Sequence changes in a minibinder against an HTH hxlR-type domain-containing protein

Target, an HTH hxlR-type domain-containing protein: MTTLNRPGAPDGHVCGIDTAMEVIGGKWKVLILWALHEHPHRRFGELRRLLPGITEKVLASHLRELEADGVVHRVSYDEVPPRVEYSLTEDGKRLNDALQPLAAWGRARPATRGPQEKAGQVLL

Starting minibinder: SEFEREVQRMQEDVKREVEESDDFEGIYEDQFRKVSRFMRRAKRSARRELRRARRRGEDVEEVRRRLNEEYIRFEDQLYDMLSYIEIKQEEKNQ

Here is the predicted structure of the unmutated complex.
Amino acid sequence: MTTLNRPGAPDGHVCGIDTAMEVIGGKWKVLILWALHEHPHRRFGELRRLLPGITEKVLASHLRELEADGVVHRVSYDEVPPRVEYSLTEDGKRLNDALQPLAAWGRARPATRGPQEKAGQVLL
Amino acid sequence: SEFEREVQRMQEDVKREVEESDDFEGIYEDQFRKVSRFMRRAKRSARRELRRARRRGEDVEEVRRRLNEEYIRFEDQLYDMLSYIEIKQEEKNQ
Repeated sequence: MTTLNRPGAPDGHVCGIDTAMEVIGGKWKVLILWALHEHPHRRFGELRRLLPGITEKVLASHLRELEADGVVHRVSYDEVPPRVEYSLTEDGKRLNDALQPLAAWGRARPATRGPQEKAGQVLL
Repeated sequence: SEFEREVQRMQEDVKREVEESDDFEGIYEDQFRKVSRFMRRAKRSARRELRRARRRGEDVEEVRRRLNEEYIRFEDQLYDMLSYIEIKQEEKNQ
């Protein structure tokens, strides 16, 4: 098997960080996982409002990818229309636990930018 | 309201479409565009109403709170509708 994004990778061997980055790479996926860690069930709109600046298309795409990677699970409730919620799978919980030391390292860095404001999305 | 009735119609249309067609990807893409347009229109309408409330000296924060709650309700309903289409696609593929 050949991948176009890993020049010189030996015989399919992949370091663990490389594999993890295939799942969490990009600006938003780790933030989505963090939002799902704080609360076990979140609706799509709720996630969008927690992540200022994410577009609907990007969020939808990322949720599908995280679901395909087995770290996010989608649940539909029998209602009309059905209510749909997202949550971490067991593998997603393990991944999020593995990210906590990295988050702690990030929080401990000198504050040249300061923490990102956590104010809710301004709709109006 | 007019927006509320429009959301209801969109939901009913999607329910019918997923029962009548196997083209879930086409349904999803079409509805995603409609939802995006709807949410932009709803936001513009809410902004106009808020500006009017300021000019009239109404309680701007109360009007803003009401409009935000309405917007959030529409967003949740319509994006749940989009996720429903994906669930139906997954059920069909099994």

All structures here, and all verdicts on how a change affected binding, came from computation rather than experiment.

Step 1. I72T/D80R altered binder helix 3, where I72 lay against target R49 and L123, and D80 formed a salt bridge with target R43 and touched target R83. Predicted affinity was far lower, so the starting design remained the parent sequence. No reliable complex emerged. Putting a positive charge among arginines probably hurt, although the changes were not tested separately.

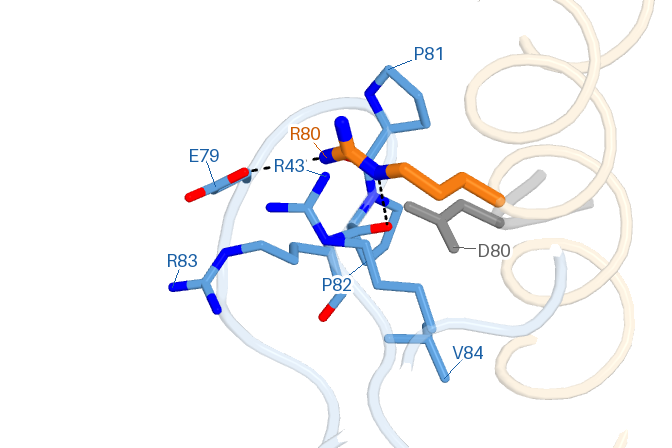
D80R near target R43, P82, R83 and V84, with the old side chain gray, the new one orange and target residues blue. Dashes in these pictures mark polar contacts in a single prediction; some don't hold up in repeat predictions, and the text doesn't count them.

Step 2. Q11M replaced a helix 1 glutamine that rested on target P81. Predicted affinity was essentially unchanged, and the change was not kept. Methionine touched the same proline, suggesting that this contact did not need a polar amide.

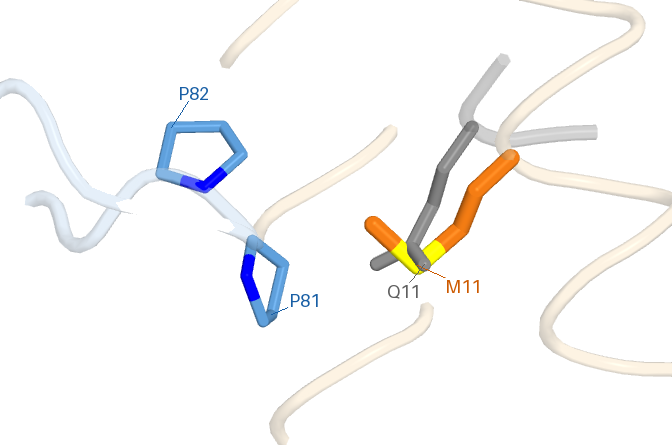
Q11M beside target P81 and P82.

Step 3. Y28E/E86Y changed a helix 2 tyrosine that grazed target A60 and R64, and a helix 3 glutamate that paired with target R64 and R74. The variant was predicted to bind more tightly and became the parent sequence. Binder E28 now made the salt bridge to target R64, binder Y86 lay against target R74, and binder E29 gained a salt bridge to target K57. Helix 2 may have become better anchored, but neither change could be credited alone.

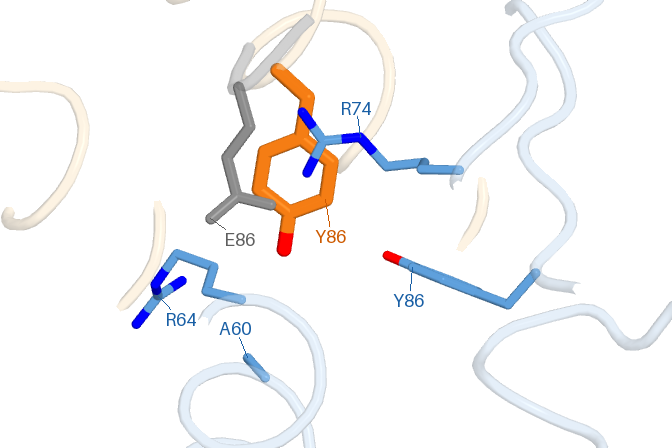
Binder E86Y with target A60, R64, R74 and Y86.

Step 4. D76N removed the charge from a helix 3 aspartate that formed a salt bridge with target R49. Predicted affinity fell sharply, and the parent sequence stayed. Asparagine hydrogen-bonded to target R49 and touched target R43, but a neutral amide was apparently a poor substitute for an acid between these arginines.

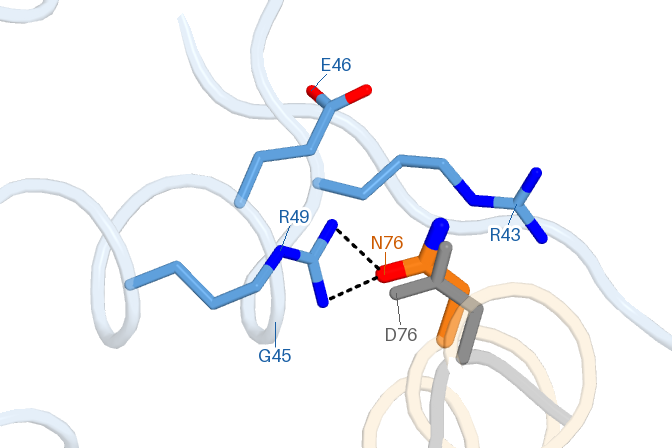
D76N among target R43, G45, E46 and R49.

Step 5. A42F/S83W enlarged a helix 2 alanine with no stable target contact, and a helix 3 serine that touched target P82 and V84 and hydrogen-bonded to the P82 backbone. This pair was predicted to bind far more weakly and was dropped. The binder could not be placed with confidence, so crowding by either ring was only a guess.

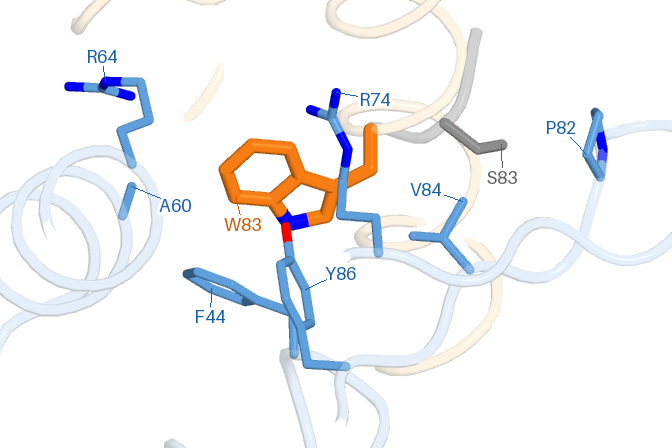
S83W with target F44, R74, P82, V84 and Y86.

Step 6. D76N/S83W combined changes at the aspartate paired with target R49 and the serine beside target P82 and V84. Predicted affinity was lower than for the parent sequence, which was retained. Binder N76 touched target R43 without the R49 salt bridge, while W83 lost the backbone hydrogen bond but spread over target R74, S76, P82 and V84. The loss was milder than with D76N alone, so that packing may have partly compensated.

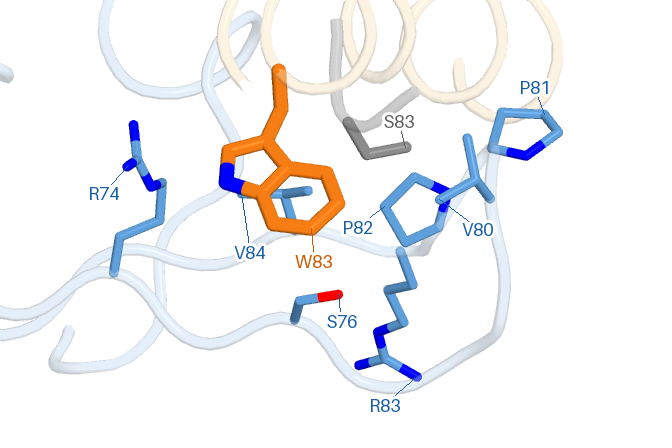
S83W with target R74, S76, P82 and V84.

Step 7. I72E/R73E put acids on helix 3, where I72 leaned on target R49 and R73 had no lasting partner on the target. Predicted affinity was higher, making this the new parent sequence. Binder E72 kept its contact with target R49 and added a salt bridge to it, while E73 paired with target R43. Better charge complementarity was the likely reason, though each glutamate's share was unknown.

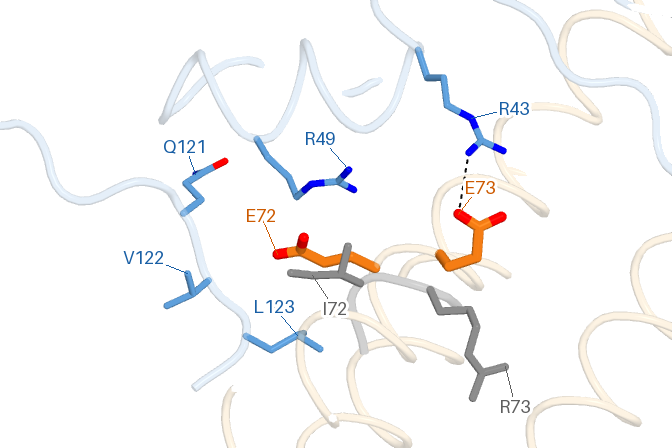
I72E/R73E near target R43, R49 and L123.

Step 8. E72Y/Y86A replaced the binder glutamate paired with target R49 and the tyrosine resting on target R74. The design was predicted to bind more weakly and was set aside. Binder Y72 still touched target R49 and hydrogen-bonded to the backbone of target L123, but A86 scarcely reached target R64 or R74. The new hydrogen bond seemingly could not offset the lost charge and packing.

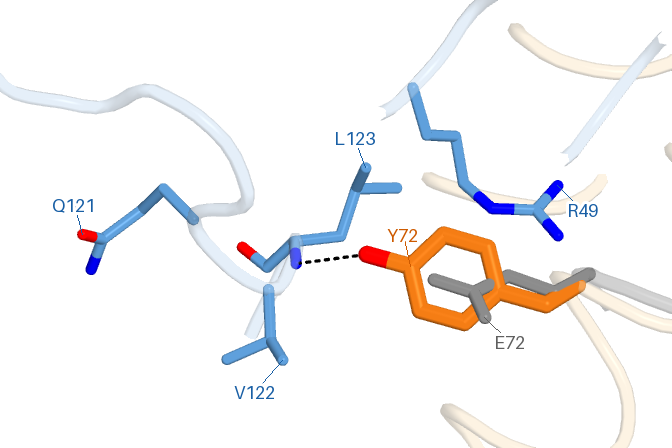
E72Y beside target R49, Q121, V122 and L123.

Step 9. N68S shortened a helix 3 asparagine that hydrogen-bonded to the backbone of target L124. Predicted affinity held about steady, and the parent sequence was kept. Serine made no stable target contact, and binder M39, K43 and A46 lost their contacts with target L123 or L124. This suggested that the target's C-terminal tail contributed little.

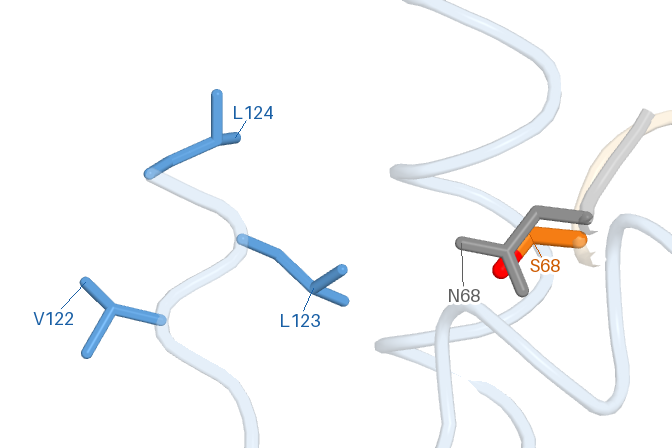
N68S next to target V122, L123 and L124.

Step 10. E73R/E90L removed helix 3 glutamates that formed salt bridges with target R43 and R74, respectively. The result was a much lower predicted affinity, and both changes were discarded. Neither new side chain engaged the target consistently. Making the binder less negative opposite these arginines was the probable cause, though it could not be assigned to one position.

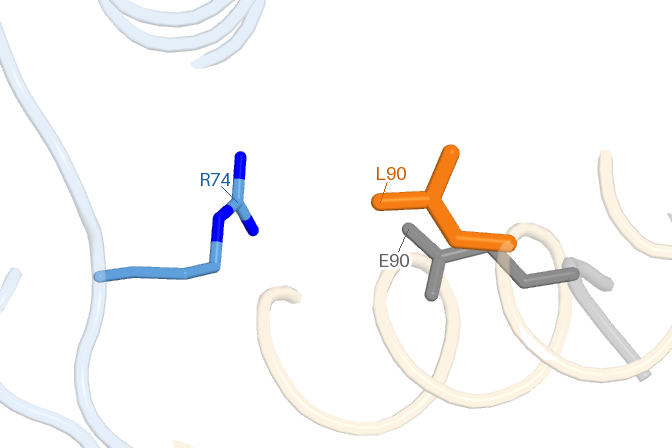
E90L with target R74.

Step 11. L82K placed a charge on helix 3 where leucine sat against target F44. The variant was predicted to bind much more weakly, so leucine stayed. Lysine formed a salt bridge with target E56, but binder F32 lost contact with target E56 and K57, and binder E28 lost target R64. The new ion pair seemed to come at the cost of a hydrophobic contact and the seating of helix 2.

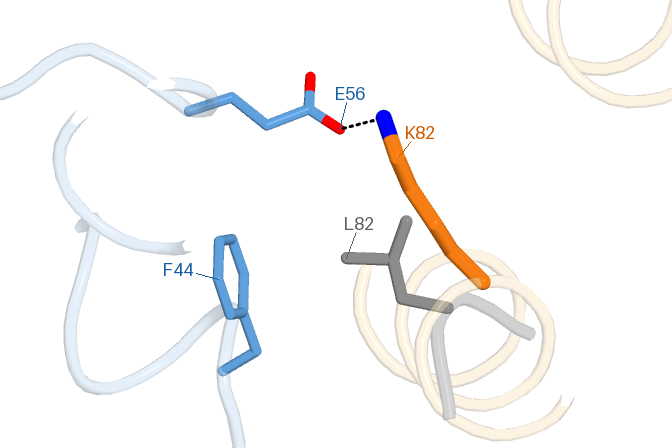
L82K near target F44 and E56.

Step 12. Y79Q replaced a helix 3 tyrosine that lay across target F44, G45, R48 and E56 and hydrogen-bonded to E56. Predicted affinity dropped steeply, and the change was rejected. Glutamine preserved the hydrogen bond and most of those neighbors, but not R48, while binder E28 lost its salt bridge. The ring's broad surface therefore probably mattered beyond its hydrogen bond.

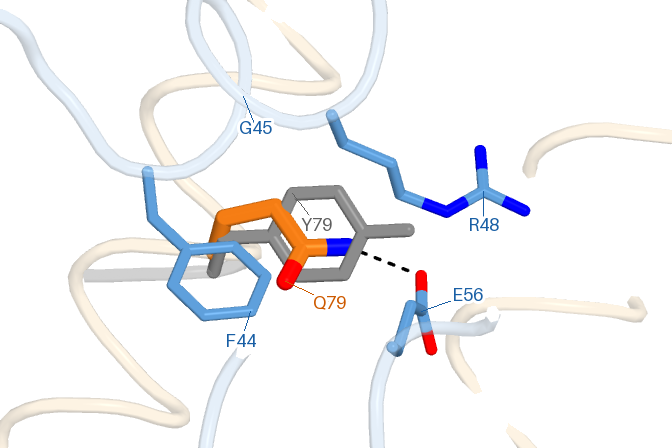
Y79Q among target F44, G45, R48 and E56.

Step 13. F32H exchanged a helix 2 phenylalanine, which rested on target E56 and K57, for a smaller, more polar ring. With far lower predicted affinity, it was not carried forward. Histidine reached only target E56, and the salt bridge from binder E28 to target R64 disappeared. Phenylalanine likely covered the nonpolar stems of the target's charged side chains better.

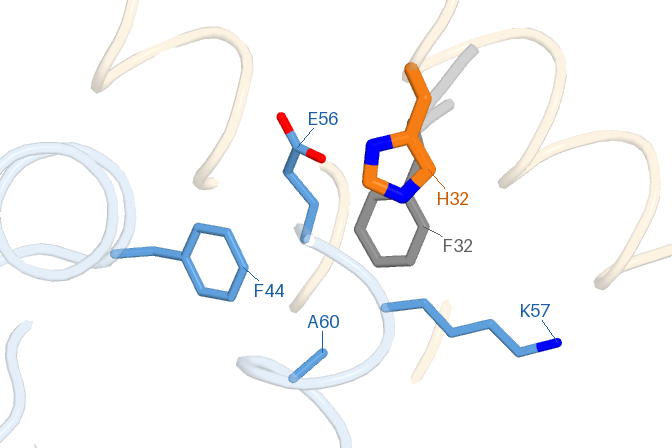
F32H with target F44, E56, K57 and A60.

Step 14. E75A/D80F took acids from helix 3, where E75 paired with target R48 and R49, and D80 paired with target R43 and touched target R83. The design was predicted to bind far more weakly, leaving the parent sequence in place. No dependable bound structure was obtained. Lost charge pairing was a plausible cause, but as in step 1, the role of D80 was not isolated.

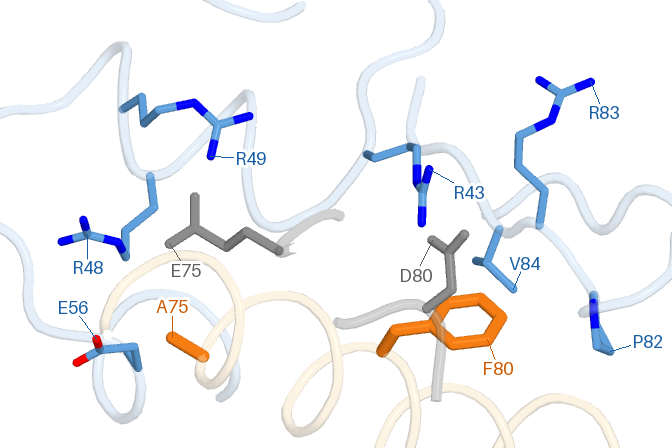
E75A/D80F near target R43, R48, R49 and R83.

Step 15. N68D/Y71S changed helix 3 residues facing the target's tail, where N68 hydrogen-bonded to the L124 backbone and Y71 touched L123. Predicted affinity was lower, and the pair was dropped. Neither replacement held a target contact. Since step 9 had lost the same hydrogen bond without penalty, the missing ring or the new charge was the likelier cause.

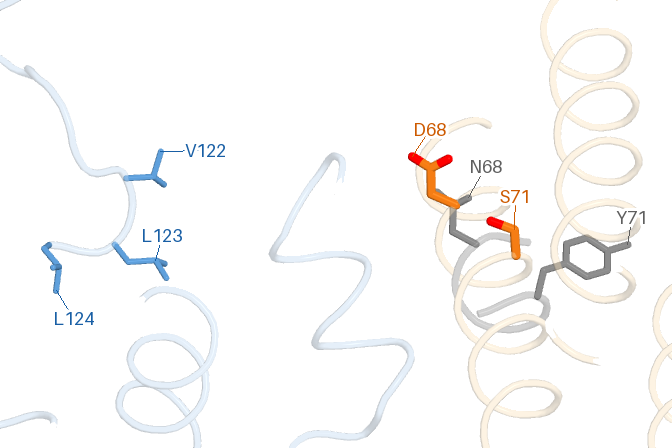
N68D/Y71S beside target V122, L123 and L124.

Step 16. I87D replaced an isoleucine near the end of helix 3 that only brushed target S76. The variant was predicted to bind far more tightly and became the parent sequence. Aspartate formed a salt bridge with target R74 and a hydrogen bond with target S76. Binder Y86 gained contact with target R64, while binder E90 gave up R74. A short acid apparently suited this polar, basic spot much better than a hydrophobic side chain.

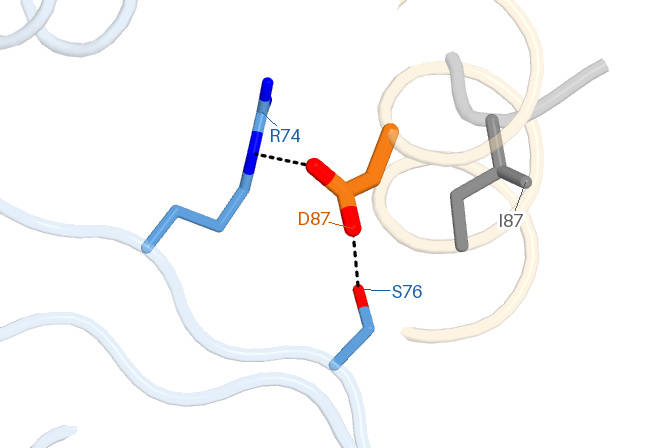
I87D with target R74 and S76.

The best design carried Y28E/I72E/R73E/E86Y/I87D and had a confidently modelled interface, with far higher predicted affinity than the start: SEFEREVQRMQEDVKREVEESDDFEGIEEDQFRKVSRFMRRAKRSARRELRRARRRGEDVEEVRRRLNEEYEEFEDQLYDMLSYIYDKQEEKNQ

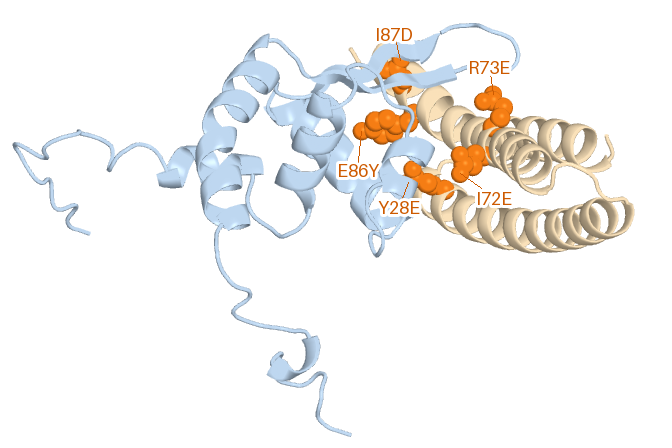
The final complex, with the target pale blue, the binder pale orange and the side chains that differ from the start as orange spheres.

Overall, the predictions favored acids facing the target's basic residues. Binder E72, E73, E75, D76 and D80 met the cluster of target R43, R48 and R49. Binder D87 engaged target R74 and S76, while E28 and E29 on helix 2 paired with target R64 and K57. The predictions also favored large aromatic side chains at binder F32 and Y79, over target F44 and E56, and leucine over lysine at binder position 82. The things to avoid were neutralizing or reversing the acids facing the arginine cluster and making those packing residues more polar, even when a hydrogen bond survived or a new salt bridge appeared.